Scientist: The target is the KANL3/Tex30 alpha/beta hydrolase-like domain-containing protein from Acidobacteriota.

Target sequence: MAIEAVEDLLGPAGRLEALLNTGLPDARFAAVVCHPHPPSGGTMHTKVVFHTAKALNSFGFPVLRFNFRSVGKSEGEYSKGTGEVEDVRAAMDWASAKYGLPLIMAGFSFGANMALRAGCGDSRVKGLIGLGTPVEAGGRNYTYEFLQNCTQPKLFVTGAEDPFAPRAVMERTFADAPPPITSIWIEGAEHFFAGTPASPLPKLNEMRAAIEGWVGSTFLVK

Starting minibinder sequence: MSEEERELLRNIARVLIEIFKELGIKVKDGTPVSAEVRQPDGYYFRFIGDNKVEFQRGDYKAILTVELLSPNTVRLTTDKYSLVFTVN

Here is the predicted structure of the unmutated complex.
């Protein structure tokens, strides 16, 4: 399996720069992975985004990553989430047209909020993954009222030391969302799944293991 | 213990075994410390550390001590009982 440039992804604000981890002919799903906050330097190359794409690709799924409007070579201007949700929908349309497969949507931080907003309620989407799903970061509030009608299986993976997503707040935030929901807090990890002073080794492998275990159990067990 | 409670505990064990597979937990790694799992059948699990899980389904609520003994075997301990279940 290889990584290829995508030249024909068009969003409402113009062309979107994208990469495809190629899949196998018998893939059961295609996936889209959304990157973190553009003004903070988030791109499709962010480590969490890259490793999420690798975890999903390990099942043979084709996995699309893309840069939101204004990021890298992508056209348009940053729109604080409103337009970025539409960029996700364009990526979903592209993946569905190319493969005709059900979708798994994933995102990191800002990208988790964008992927969930675009994917909830869309019949093509069969699973949703939020990584470092924030409630507040850098003075920005993230809301999840749309989850009330989101019946797709959902996985949330969060560092136990992530200041943007305290466990008690996230549990309350998700309380009214329909099951199935699995939330995992990785001990010794912060927002980027890096180590902490008390547990200095990076925890990206634990994040990948959580994704792989959930996908295998939820969609691939007979 | 009633037959209904024994059957519920057996079903809890079955669901917990599947959750451990979902979370990537292996026998020698122990019980997950920090997770919350909500199932469509109304089964709710909140892993609260020290091998303890808050369980709820409908009006039934319990704090269970959970020990994964093998890939298909779990010990469930309540205030009143300690039972071992092997799930096929």
């Amino acid at each position: 399996m290889a990584i290829e440039a995508v030249e024909d992804l068009l969003g409402p604000a113009g062309r979107l720069e994208a990469l495809l981890n190629t899949g196998l002919p018998d893939a059961r799903f295609a996936a889209v992975v959304c990157h973190p906050h553009p003004p903070s330097g988030g791109t499709m190359h962010t480590k969490v985004v890259f490793h999420t794409a690798k975890a999903l690709n390990s099942f043979g799924f084709p996995v699309l990553r893309f840069n939101f409007r204004s990021v890298g070579k992508s056209e348009g201007e940053y729109s604080k989430g409103t337009g970025e949700v539409e960029d996700v929908r364009a990526a979903m349309d592209w993946a569905s047209a190319k493969y005709g497969l059900p979708l798994i949507m994933a995102g990191f931080s800002f990208g988790a909020n964008m992927a969930l907003r675009a994917g909830c309620g869309d019949s093509r989407v069969k699973g949703l993954i939020g990584l470092g799903t924030p409630v507040e970061a850098g003075g920005r509030n993230y809301t999840y009222e749309f989850l009330q009608n989101c019946t797709q299986p959902k996985l949330f993976v969060t560092g136990a030391e992530d200041p943007f997503a305290p466990r008690a707040v996230m549990e309350r935030t998700f309380a009214d969302a329909p099951p199935p929901i699995t939330s995992i807090w990785i001990e010794g990890a912060e927002h980027f799944f890096a180590g902490t002073p008390a547990s200095p080794l990076p925890k990206l492998n634990e994040m990948r293991a959580a994704i792989e275990g959930w996908v295998g159990s939820t969609f691939l067990v007979k | 213990m009633s037959e209904e409670e024994r059957e519920l505990l057996r079903n809890i064990a079955r669901v917990l075994i599947e959750i451990f597979k979902e979370l990537g937990i292996k026998v020698k790694d122990g019980t997950p410390v920090s997770a919350e799992v909500r199932q469509p059948d109304g089964y709710y699990f909140r892993f609260i550390g020290d091998n303890k899980v808050e369980f709820q389904r409908g009006d039934y609520k319990a704090i269970l001590t959970v020990e994964l003994l093998s890939p298909n075997t779990v010990r469930l301990t309540t205030d009143k009982y300690s039972l071992v279940f092997t799930v096929n």

All structures and binding effects here are computed predictions rather than measurements.

What does Ser34→Ala + Ala35→Val do in the binder's first strand?

Colleague: Computed binding falls sharply against the starting design, our baseline. Originally, Ser34 pairs backbones with target Trp185 and hydrogen-bonds to target Glu187, while Ala35's backbone bonds to target Arg167. The variant cannot be placed reliably, and neither edit can be singled out.

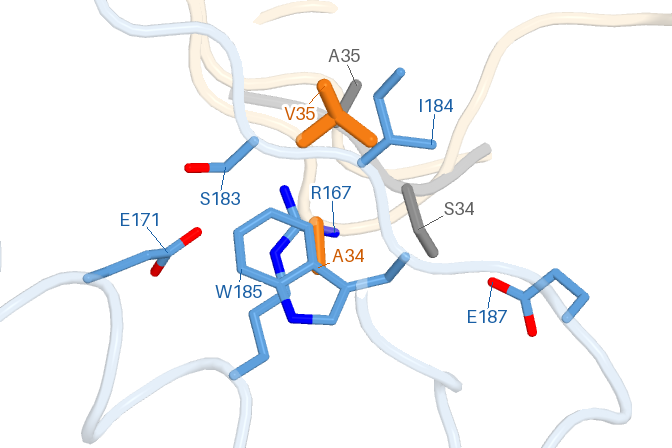
Ser34→Ala + Ala35→Val overlaid on the earlier pose, with old side chains gray, new ones orange, and target residues including Arg167, Trp185 and Glu187 blue. These views use one predicted model apiece and draw its polar contacts as dashes; the text counts only contacts that most of the models share.

Scientist: What about Ser34→Arg + Arg46→Ala + Phe47→Tyr?

Colleague: Predicted binding is greatly reduced, with no dependable complex. Alanine cannot keep Arg46's salt bridge to target Glu171, and arginine at 34 might repel target Arg167.

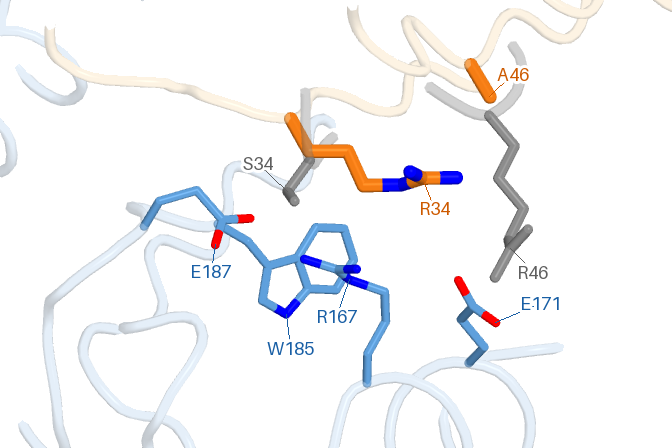
Ser34→Arg + Arg46→Ala beside target Arg167, Glu171 and Trp185.

Scientist: And Leu23→Glu + Arg38→Gln + Phe47→Tyr?

Colleague: That is far inferior by the score, and its placement is uncertain. In the baseline, Leu23 rests against target Ile184, and Arg38 hydrogen-bonds to the backbone of target Phe174, Ala175 and Ala177. Glutamate probably suits the hydrophobic contact poorly, while glutamine lacks arginine's reach.

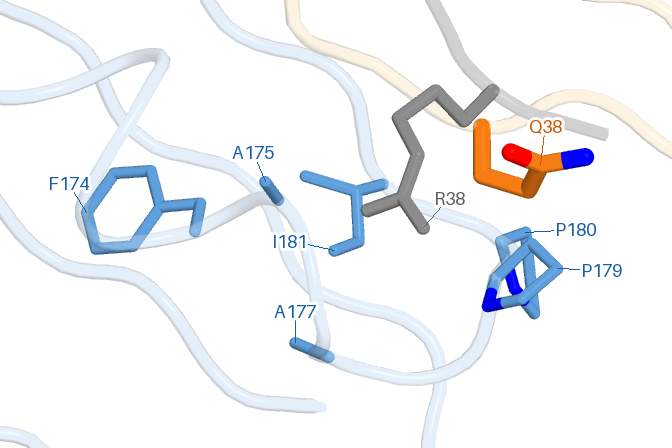
Arg38→Gln overlaid on the earlier pose, near target Phe174, Ala175 and Ala177.

Scientist: How does Ser34→Gly + Ala35→Glu fare?

Colleague: It is expected to reduce affinity greatly. No clear binding mode emerges. Glycine may loosen the strand that pairs with target Trp185, and glutamate may bring charge too near target Ile184.

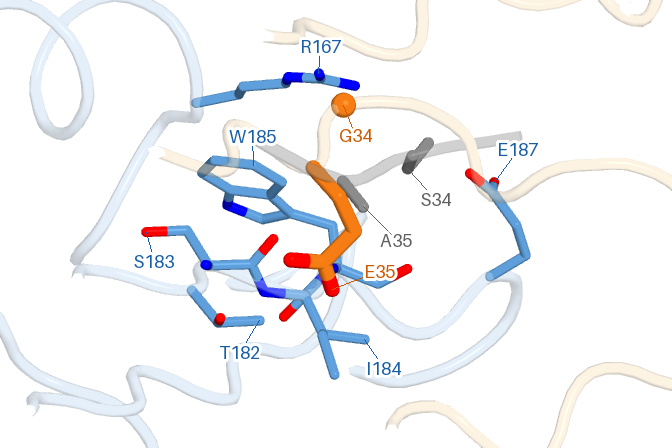
Ser34→Gly + Ala35→Glu overlaid on the earlier pose, near target Ile184 and Trp185.

Scientist: What happens with Glu22→Asp + Ala35→Met + Phe47→Met?

Colleague: Computed binding goes down, and the binder shifts. Glu22, in its first helix, hydrogen-bonds to target Thr182 and lies against target Trp214 and Ser217; the shorter aspartate keeps only Ser217. Met35 meets target Thr182 and Ile184, but binder positions 35 and 47 lose their backbone bonds to target Arg167.

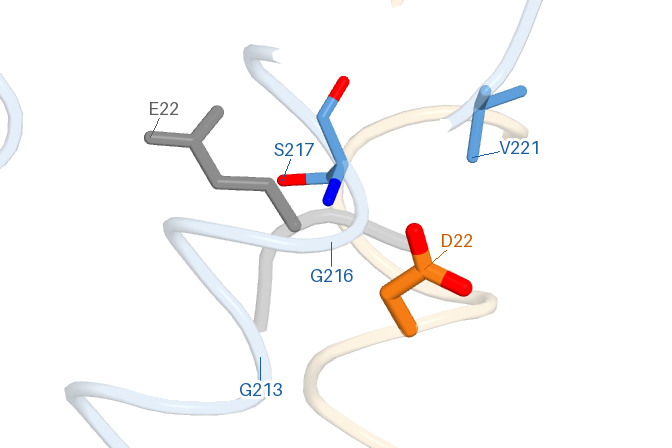
Glu22→Asp near target Gly213 and Ser217, with the old binder overlaid on the new pose.

Scientist: And Ala35→Tyr + Phe47→Leu?

Colleague: Predicted binding is much reduced, without a trustworthy pose. Both original residues bond to target Arg167 through their backbones, which tyrosine's bulk or altered packing at 47 could displace.

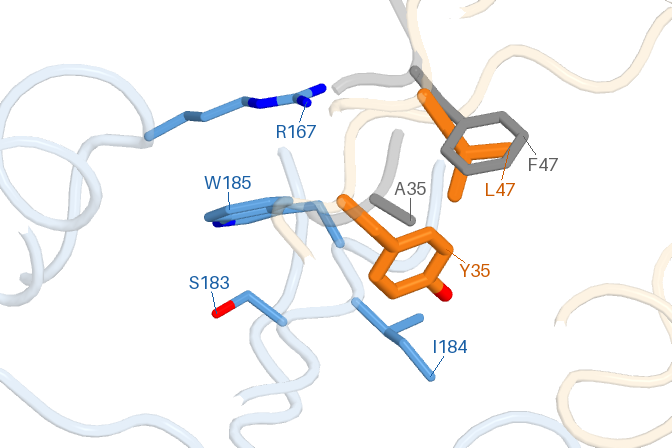
Ala35→Tyr + Phe47→Leu overlaid on the earlier pose, near target Arg167 and Ile184.

Scientist: What about Pro32→Val + Tyr43→Asn + Tyr44→Lys?

Colleague: This trial is superior by the score and becomes the baseline. Loop residue Pro32 has no lasting target contact, whereas valine touches target Glu187. Binder Ala35 gains contact with target Ile184, though binder Glu36 stops packing against target Glu171. Positions 43 and 44 make no steady contact before or after. Replacing proline may help the adjoining strand settle, but no edit is isolated.

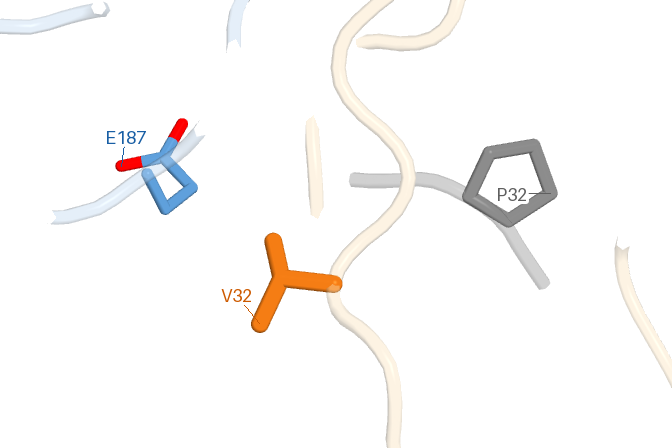
Pro32→Val beside target Glu187, with the old binder overlaid on the new pose.

Scientist: How does Glu22→Lys + Arg38→Val compare?

Colleague: It is expected to reduce affinity. Lys22 touches only target Ser217, losing target Thr182 and Trp214. Val38 keeps the backbone pairing with target Ile181 and meets target Pro179, but cannot supply arginine's side-chain hydrogen bonds.

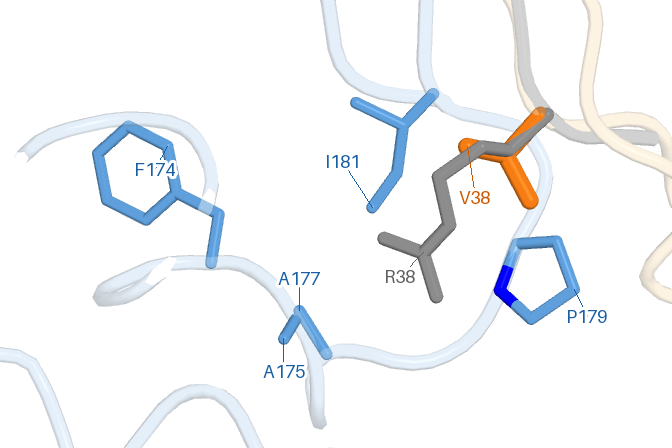
Arg38→Val among target Phe174, Ala175, Pro179 and Ile181.

Scientist: And Glu22→Ala + Arg38→Lys + Pro40→Asp?

Colleague: Computed binding goes down. Ala22 retains only a backbone bond to target Trp214, while Asp40 touches target Pro180 as proline does. Lys38 bonds to target Phe174 but misses target Ala175 and Ala177, suggesting that positive charge alone cannot replace arginine's branched hydrogen-bond donor group.

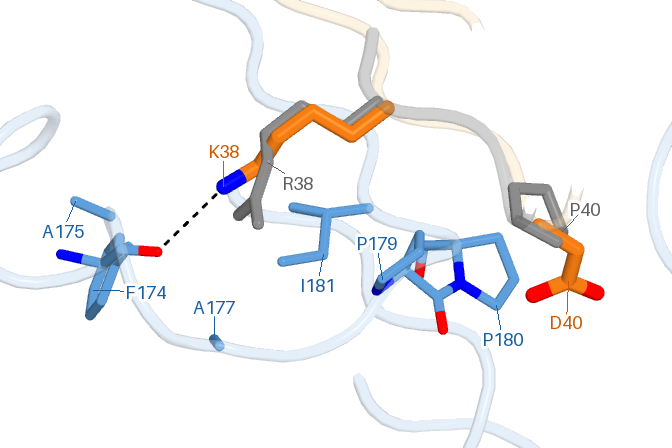
Arg38→Lys + Pro40→Asp near target Phe174, Ala175, Ala177 and Pro180.

Scientist: What does Glu22→Phe + Leu23→Phe do?

Colleague: Predicted binding is reduced. Phe23 reaches beyond target Ile184 to a wider patch including Ala210 and Trp214, and Phe22 lies along the target around Gly213 and Ser217. However, the hydrogen bonds to target Thr182 and Arg167 disappear, possibly outweighing the added packing.

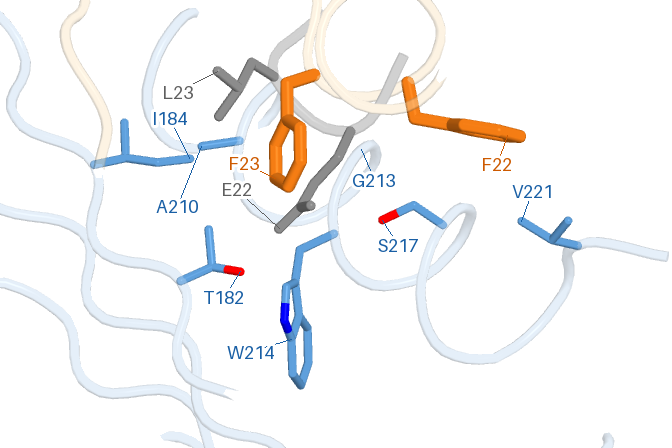
Glu22→Phe + Leu23→Phe near target Ile184, Gly213 and Trp214, with the old binder overlaid on the new pose.

Scientist: And Glu22→Tyr + Glu36→Gln + Pro40→Glu?

Colleague: By the score it is far inferior, with no reliable placement. Baseline Glu36 pairs backbones with target Ser183 and touches target Trp185, but sits near negatively charged target Glu171. Any relief from neutralizing it may be swamped by changing Glu22 and Pro40.

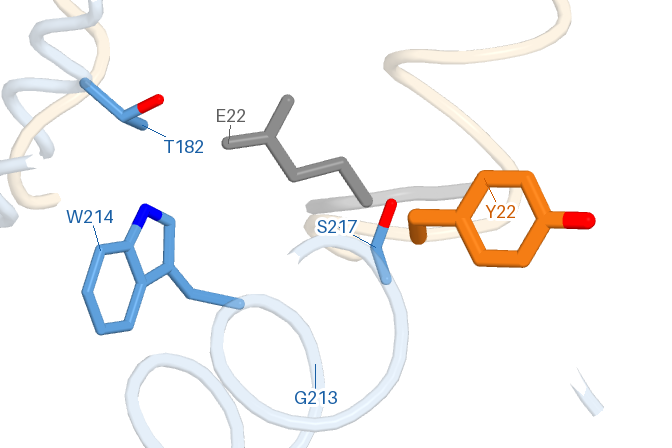
Glu22→Tyr overlaid on the earlier pose, near target Thr182, Trp214 and Ser217.

Scientist: What happens with Ser34→Leu + Gln39→Tyr?

Colleague: Computed binding goes up, and both edits join the baseline. Leu34 keeps serine's backbone pairing and contact with target Trp185, whose ring plausibly prefers a hydrophobic neighbor. Tyr39, like glutamine, only grazes target Pro179. Binder Pro40 gains contact with that proline, while binder Glu22 loses packing against target Thr182. Either edit could be responsible.

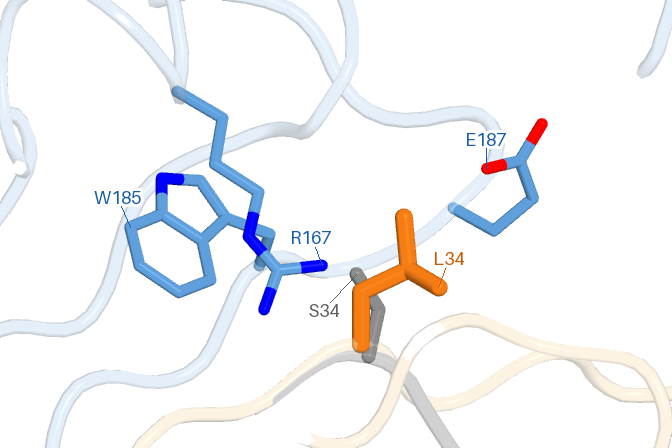
Ser34→Leu beside target Arg167, Trp185 and Glu187.

Scientist: How about Leu23→Ala + Leu34→Ile + Tyr39→Glu?

Colleague: Predicted binding is greatly reduced. Ile34 keeps target Trp185 and adds target Arg167 and Glu187, and Glu39 still skims target Pro179. But Ala23 scarcely reaches target Ile184, binder Ala35 loses target Ile184 and Arg167, and binder Pro40 loses target Pro179. Thinner hydrophobic packing may explain the drop.

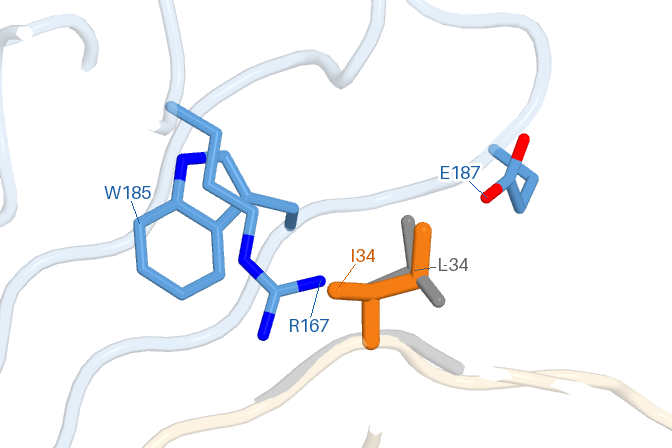
Leu34→Ile beside target Arg167, Trp185 and Glu187.

Scientist: And Leu34→Glu + Val37→Asp?

Colleague: Computed binding drops steeply, leaving no credible pose. Leu34 lies against target Trp185, and Val37 brushes target Ile181 and Thr182. Charges here may be costly to shield from water, and aspartate is a poor strand former.

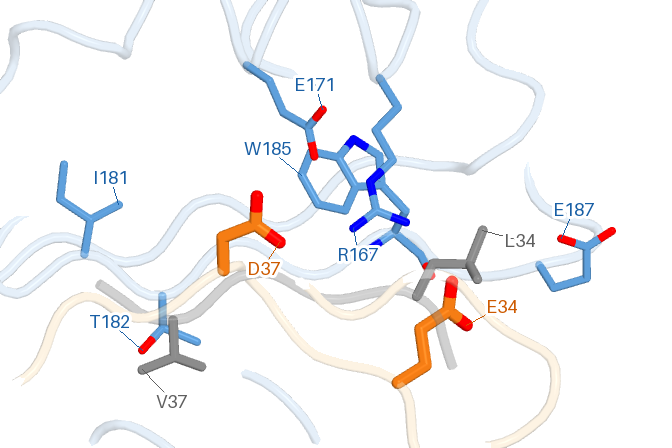
Leu34→Glu + Val37→Asp overlaid on the earlier pose, near target Ile181, Thr182 and Trp185.

Scientist: What about Leu34→Ile + Ala35→Phe + Glu36→Tyr?

Colleague: It is far inferior by the score, and the new contacts are uncertain. The original residues run along target Ser183, Ile184 and Trp185, where added aromatic rings might obstruct strand pairing.

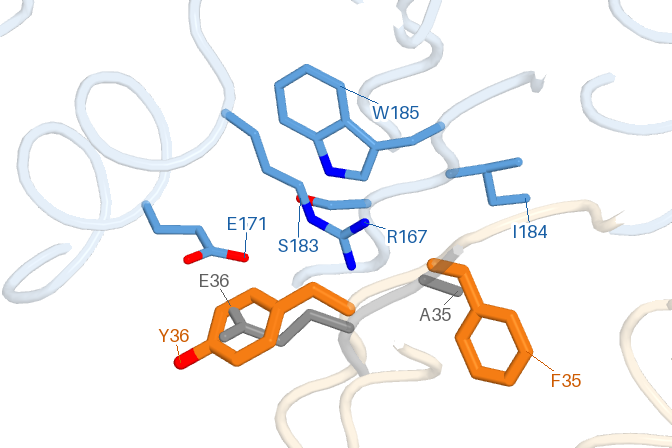
Ala35→Phe + Glu36→Tyr beside target Ser183, Ile184 and Trp185.

Scientist: And Arg38→Phe + Pro40→Leu + Phe47→Trp?

Colleague: That is expected to reduce affinity sharply, and no convincing complex forms. Phenylalanine cannot reproduce Arg38's side-chain hydrogen bonds, leucine may fit target Pro179 and Pro180 less well than Pro40, and tryptophan could disturb position 47's backbone bond to target Arg167.

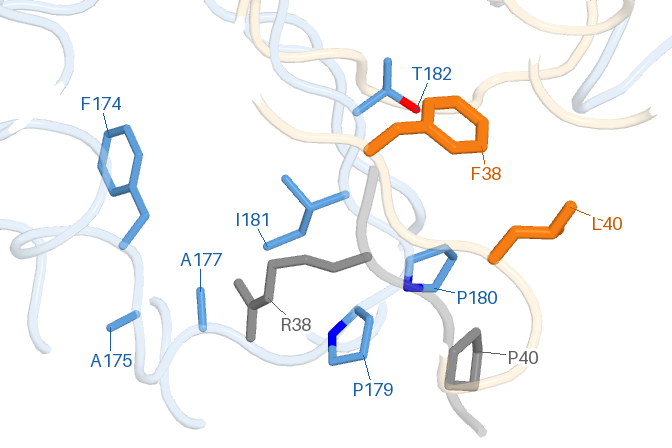
Arg38→Phe + Pro40→Leu overlaid on the earlier pose, near target Phe174, Pro179 and Pro180.

Scientist: Which design comes out best?

Colleague: The one carrying Pro32→Val + Ser34→Leu + Gln39→Tyr + Tyr43→Asn + Tyr44→Lys. Its predicted binding is greatly improved over the start, with a confidently modelled interface.

Final sequence: MSEEERELLRNIARVLIEIFKELGIKVKDGTVVLAEVRYPDGNKFRFIGDNKVEFQRGDYKAILTVELLSPNTVRLTTDKYSLVFTVN

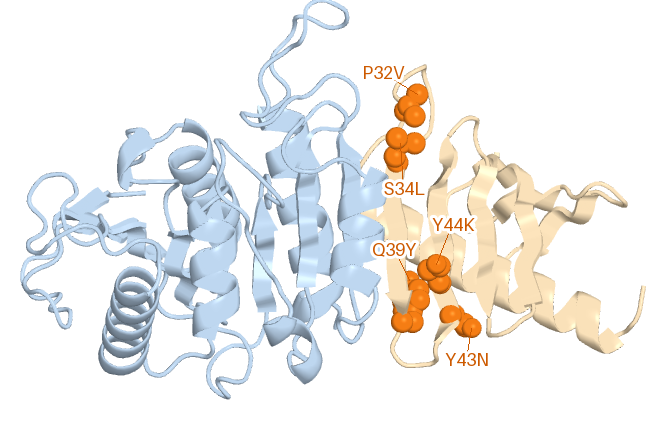
The final complex, with the target pale blue, the binder pale orange, and side chains that differ from the start as orange spheres.

Scientist: So what does this target want from a binder?

Colleague: The predictions favor a strand whose positions 34, 36 and 38 pair backbones with target Trp185, Ser183 and Ile181. They prefer leucine at 34, small alanine at 35, and arginine at 38 to reach the backbone of target Phe174, Ala175 and Ala177.

Around that strand, they favor Glu22 bonding to target Thr182, Leu23 covering target Ile184, Val32 beside target Glu187, Pro40 against target Pro179 and Pro180, and Arg46 bridging to target Glu171. The backbones of binder residues 35 and 47 should stay bonded to target Arg167.

They disfavor enlarging position 35, replacing Glu22 or Arg38, and putting charge at 23, 34 or 37. Because every trial combines edits, these preferences for individual positions remain inferences.